Editing a minibinder against an Actinomycetota phospholipase

The starting design was an 88-residue helical minibinder, modelled against a phospholipase from Actinomycetota, possibly a single domain of it.

Target: MSHGRHTYADRPHPEYVVLDIGAQRGALIVHADPELHGIEVEISPRGRDDRRSHKEVLERSINGHPAYTAVFESLEAGTYTLWTHGEPRSRGVRIEPGELAELDWR

Starting binder: HGYTREQLEAYTRRAQARFDRLTTEYDRLKAEGDPALEDVLAQMAGKIDDLRRFLRRALANGDPVPLEVYTKMVILRMILERAAAERQ

Modelled complex:
Amino acid sequence: MSHGRHTYADRPHPEYVVLDIGAQRGALIVHADPELHGIEVEISPRGRDDRRSHKEVLERSINGHPAYTAVFESLEAGTYTLWTHGEPRSRGVRIEPGELAELDWR
Amino acid sequence: HGYTREQLEAYTRRAQARFDRLTTEYDRLKAEGDPALEDVLAQMAGKIDDLRRFLRRALANGDPVPLEVYTKMVILRMILERAAAERQ
Repeated sequence: MSHGRHTYADRPHPEYVVLDIGAQRGALIVHADPELHGIEVEISPRGRDDRRSHKEVLERSINGHPAYTAVFESLEAGTYTLWTHGEPRSRGVRIEPGELAELDWR
Repeated sequence: HGYTREQLEAYTRRAQARFDRLTTEYDRLKAEGDPALEDVLAQMAGKIDDLRRFLRRALANGDPVPLEVYTKMVILRMILERAAAERQ
């Protein structure tokens, strides 16, 4: 296992994450290529580049078929910037109330 | 929410079983160069539609969304995209 990287095979719990979606909140799934496995994806509200949180890109393999995703399961509705390696990669990403948004970085 | 725990668990088990059959058959037919691969790809497209409808209903009802159901849809889409690119 490489430093800072995780797969579902390394976790004691099922490949099951409950998304927190409601009147004022949504979720975001970021699709990544394998080279981002183990990398932190940072997110910040528009206009607040200093207010960051992060999720790691994990390998999520099912029946020998991998996908690489970072999952933000609970975000206040609003507009966001996503970052990798300290640089903005996607700006203007909208999260609507009750939405499961997708961002495709592949 | 609109689904009971038992309903979500049953759906998840059925979705896993169908995913395993499709991806196992895909792997075998691709390795053999079998033209029946096209039938499996079409079934994968249908399964993606099924998964998308489930996710939309769960979101509309405020049900917990099982990440692994979404992940299966992502994986099937990646397989279809690769197959389409290989035909060009």

The binder's helix 1 lay along target I62, N63 and H65. The loop before helix 3 met the target stretch from Y16 to L19, and helix 3 crossed the strands bearing target I29, H31, L100 and E102. All structures, and all verdicts on whether an edit raised, lowered or preserved binding, came from computation rather than measurement. Each variant was made by editing the best binder so far, called the baseline, and was compared with it.

Variant 1. L59I/R77I ranked far lower. Binder L59, in helix 2, had only grazed target I21 and L100, while R77, in helix 3, had formed a salt bridge with target E102. The variant could not be placed reliably. Isoleucine cannot pair with a carboxylate, so the missing charge was a plausible cause, though the edits were not separated here.

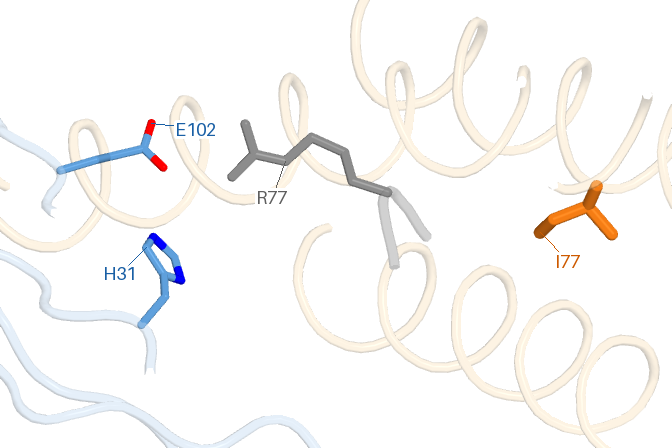
R77I superimposed on the baseline pose near target H31 and E102, with the old side chain gray, the new one orange and target residues blue. Each close-up shows one of several predicted models, with close polar atoms joined by dashes; the discussion ignores those that don't recur across predictions.

Variant 2. Q16R came out ahead in the prediction and became the baseline. In helix 1, glutamine had scarcely reached target I62, whereas arginine packed against it, and its longer hydrocarbon stem may explain the gain. Elsewhere, binder E9 picked up contact with target Y16, and binder I75 lost contact with target A67.

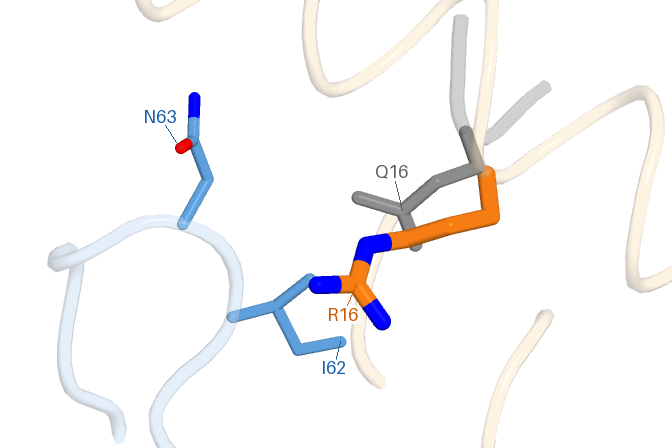
Q16R beside target I62 and N63.

Variant 3. E68I was predicted to be harmless, with no real gain, and was not kept. Both side chains at this helix 3 position only brushed target Y8 and I62, so the added hydrophobic surface apparently found little to cover.

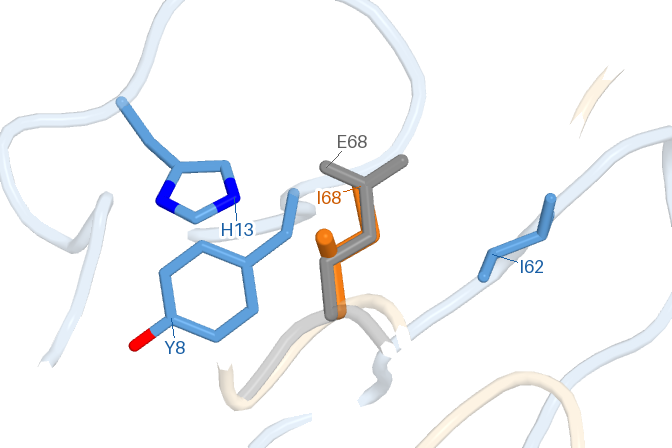
E68I with target Y8, H13 and I62.

Variant 4. E68I/M78N was far inferior by the score. Binder M78, in helix 3, had lightly touched target P66, A67 and R106, and the variant had no dependable binding pose. Since E68I alone had been tolerated, suspicion fell on M78N. Asparagine is shorter, more polar and a poorer helix former than methionine.

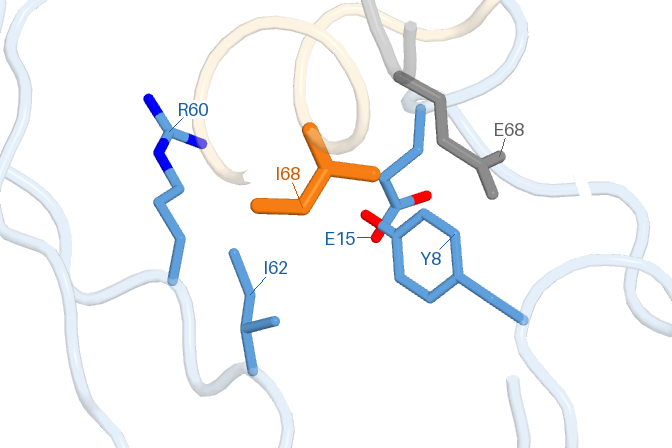
E68I with target Y8, E15, R60 and I62.

Variant 5. E68I/K72M ranked higher, and both edits were carried forward. Binder I68 now packed against target I62, while M72, a helical turn away, only skimmed that residue, as lysine had. Binder L67 lost contact with target V71. Because E68I alone had been neutral, K72M seemed to matter, alone or in partnership, perhaps by making the surroundings of target I62 less polar.

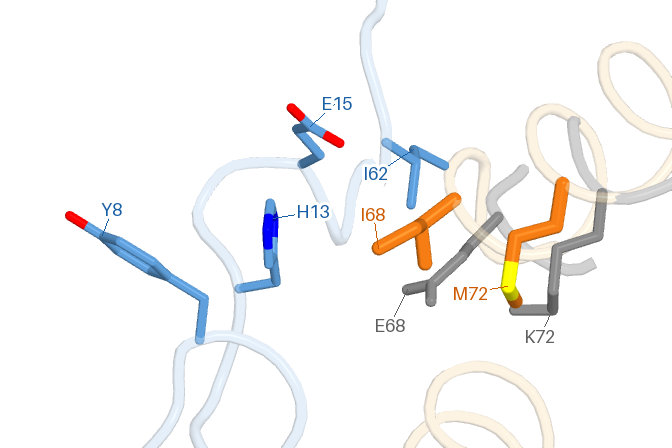
E68I/K72M near target Y8, H13, E15 and I62.

Variant 6. R77M was expected to be a much weaker binder. The salt bridge to target E102 was no longer possible, and no convincing complex emerged. Methionine retains much of arginine's reach, so the charged tip was probably what counted, consistent with variant 1.

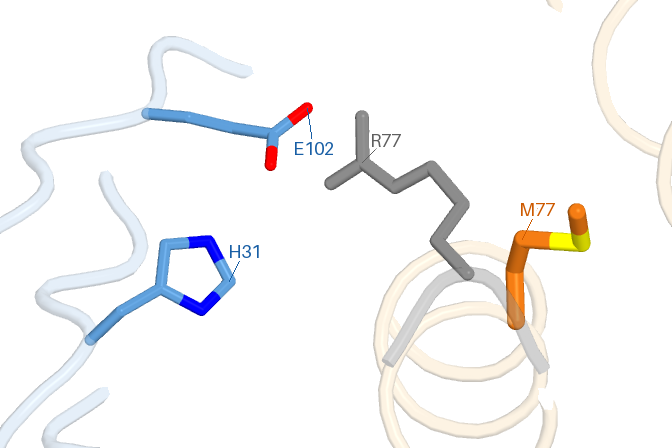
R77M beside target H31 and E102.

Variant 7. R5V/Y70W fell far behind in the prediction. Binder R5, in helix 1, had no persistent target contact. Y70, in helix 3, had packed against target I29, H31, L100 and E102 and hydrogen-bonded to H31 and E102. The variant's placement was uncertain. Tryptophan is bulkier and lacks the hydroxyl, making Y70W the likelier cause, although it was not tested alone.

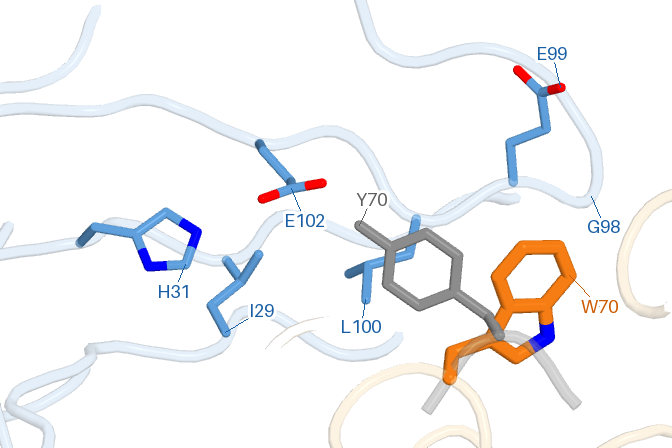
Y70W among target I29, H31, L100 and E102.

Variant 8. R16E/I75V was predicted to be very harmful. Binder E16 lost the packing that arginine had made on target I62. In helix 3, the shorter V75 kept contact with target H65 but also lost I62, and binder V65 came away from target L19. Both edits uncovered the same hydrophobic target residue, a plausible explanation, but their shares could not be told apart.

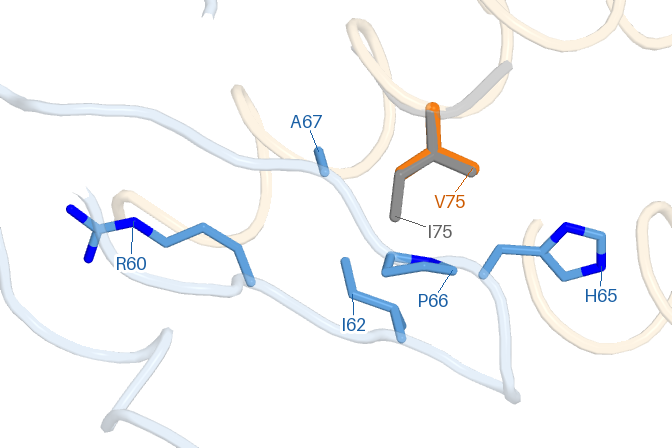
I75V facing target I62, H65, P66 and A67.

Variant 9. I75L ranked level with the baseline, which stayed unchanged. Leucine preserved the packing on target I62 and H65 and also reached P66 and A67. Either nonpolar side chain of this size seemed adequate, and the wider contact brought no predicted benefit.

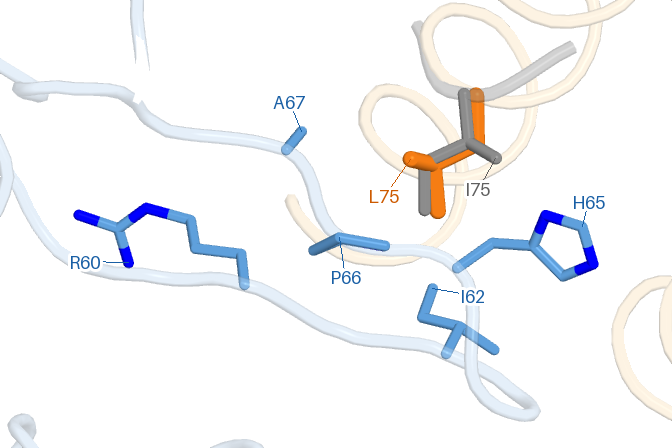
I75L facing target I62, H65, P66 and A67.

Variant 10. With Y70H, the design ranked far lower. Tyrosine's packing and its hydrogen bonds to target H31 and E102 gave way to an unresolved binding mode. Histidine can hydrogen-bond too, but it is shorter and less hydrophobic. Together with variant 7, this suggested a site fitted to tyrosine's ring and hydroxyl.

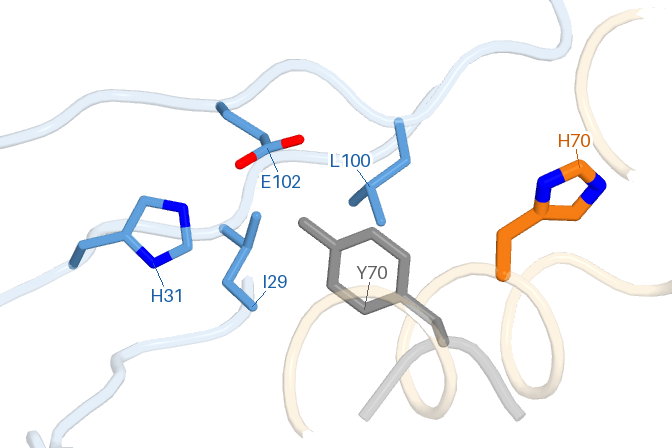
Y70H among target I29, H31, L100 and E102.

Variant 11. D20E/V74R scored as greatly inferior. Binder D20, in helix 1, had rested against target N63 with a hydrogen bond involving backbone, and V74, in helix 3, had packed on target H31. No trustworthy pose was found. Arginine might have crowded the space that valine filled, or the longer glutamate might have disturbed the fit at target N63.

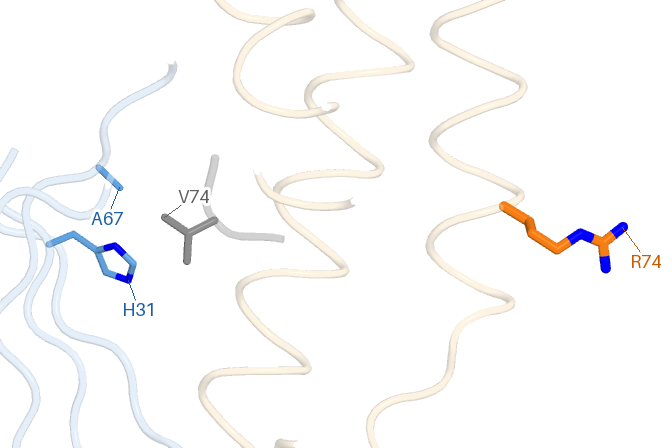
V74R superimposed on the baseline pose near target H31 and A67.

Variant 12. E81Q left predicted binding about the same and was not adopted. In helix 3, glutamate had formed a salt bridge with target R106, whereas glutamine made only glancing contact. Unlike the pairing at binder R77, this one appeared dispensable, perhaps because it lay exposed at the interface edge.

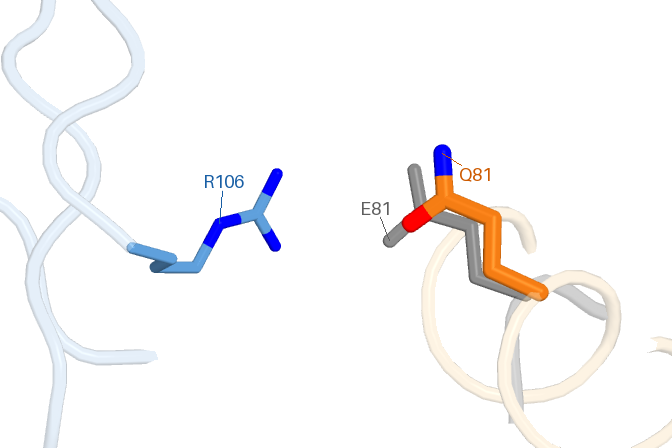
E81Q beside target R106.

Variant 13. F19D came out far behind in the prediction. In helix 1, phenylalanine had packed on target I62 and N63, but aspartate hardly touched I62. Binder V65 also lost target L19, and binder Y70 lost its packing and hydrogen bond with target H31. A new backbone hydrogen bond between binder I68 and target E15 did not compensate. Replacing a large nonpolar ring with a small charged group appeared to shift the wider interface.

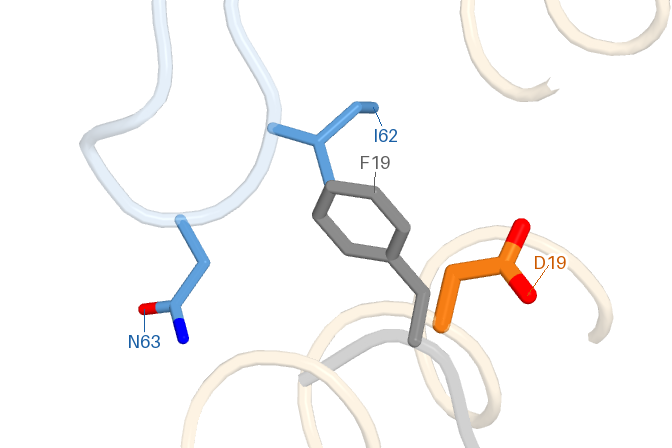
F19D beside target I62 and N63.

Variant 14. P66R/L67E was predicted to bind far more weakly. Binder P66, in the loop, had only brushed target V17, while L67, at the start of helix 3, had packed on it and shared a backbone-to-backbone hydrogen bond. The variant had no well-defined position on the target. A charge against valine, a looser loop without proline, or both could have been responsible.

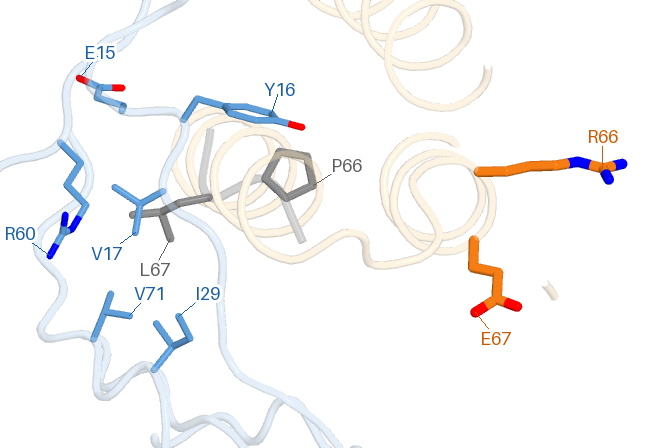
P66R/L67E superimposed on the baseline pose near target Y16, V17, R60 and V71.

Variant 15. A58L/R82E was superior by the score and became the baseline. Neither position 58 in helix 2 nor position 82 in helix 3 held a lasting target contact, before or after. Binder L67 regained its packing on target V71, but the contacts did not explain how either edit helped.

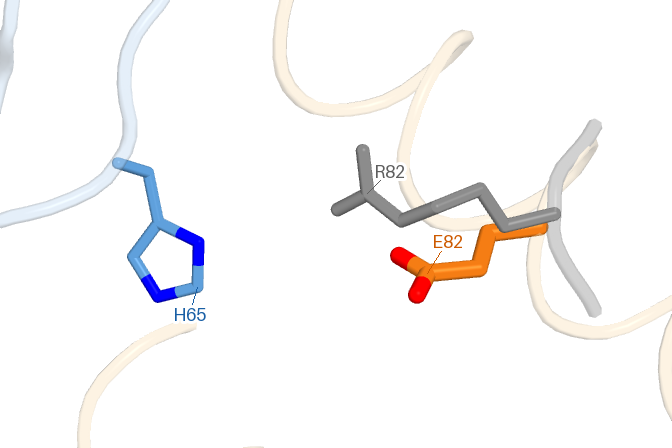
R82E with target H65.

Variant 16. L67I/Y70D ranked far lower. Binder L67 had packed on target V17, R60 and V71, with a backbone hydrogen bond to V17, and Y70 had covered the patch around target H31. The modelled docking became unreliable. Aspartate removed the ring and would bring a negative charge near target E102, which fitted the earlier losses at position 70, though L67I may have contributed.

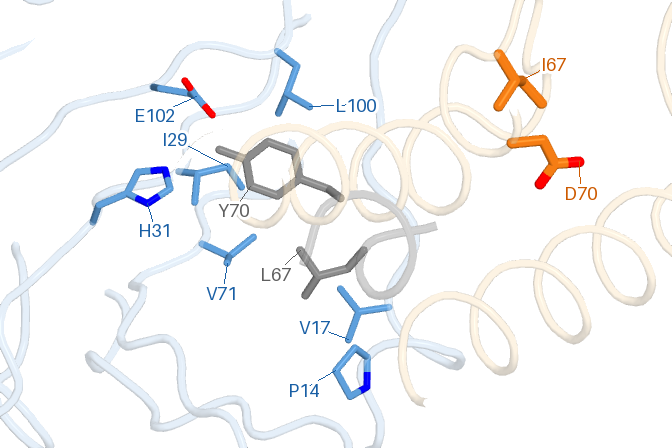
L67I/Y70D superimposed on the baseline pose near target V17, I29, H31, V71, L100 and E102.

The best design overall was variant 15, carrying Q16R/A58L/E68I/K72M/R82E. It ranked far higher than the start, and its interface was predicted with confidence.

Final binder: HGYTREQLEAYTRRARARFDRLTTEYDRLKAEGDPALEDVLAQMAGKIDDLRRFLRRLLANGDPVPLIVYTMMVILRMILEEAAAERQ

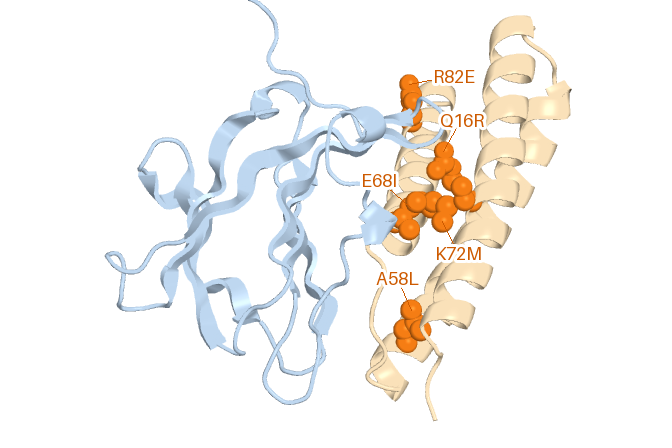
The final complex, with the target pale blue, the binder pale orange and the side chains that differ from the start as orange spheres.

The predictions favored tyrosine at binder position 70, against target I29, H31, L100 and E102, with arginine at 77 to pair with E102. Around target I62, they favored ample nonpolar surface from the binder: phenylalanine at 19, arginine's long stem at 16, and isoleucine or leucine at 75. Binder I68 and M72 helped as a pair, with I68 finally resting on target Y8, and L58 with E82 helped for unclear reasons.

The final model also retained backbone hydrogen bonds from binder V65 and L67 to target L19 and V17, and hydrogen bonds from helix 1 to target N63 and H65, though none was tested in isolation. The salt bridge at binder 81 seemed optional. The predictions argued against replacing binder Y70, neutralizing R77 or putting a small acid at 19. On the weaker evidence of paired edits, they also disfavored charges at binder 67 or 74, asparagine at 78, and shorter side chains facing target I62.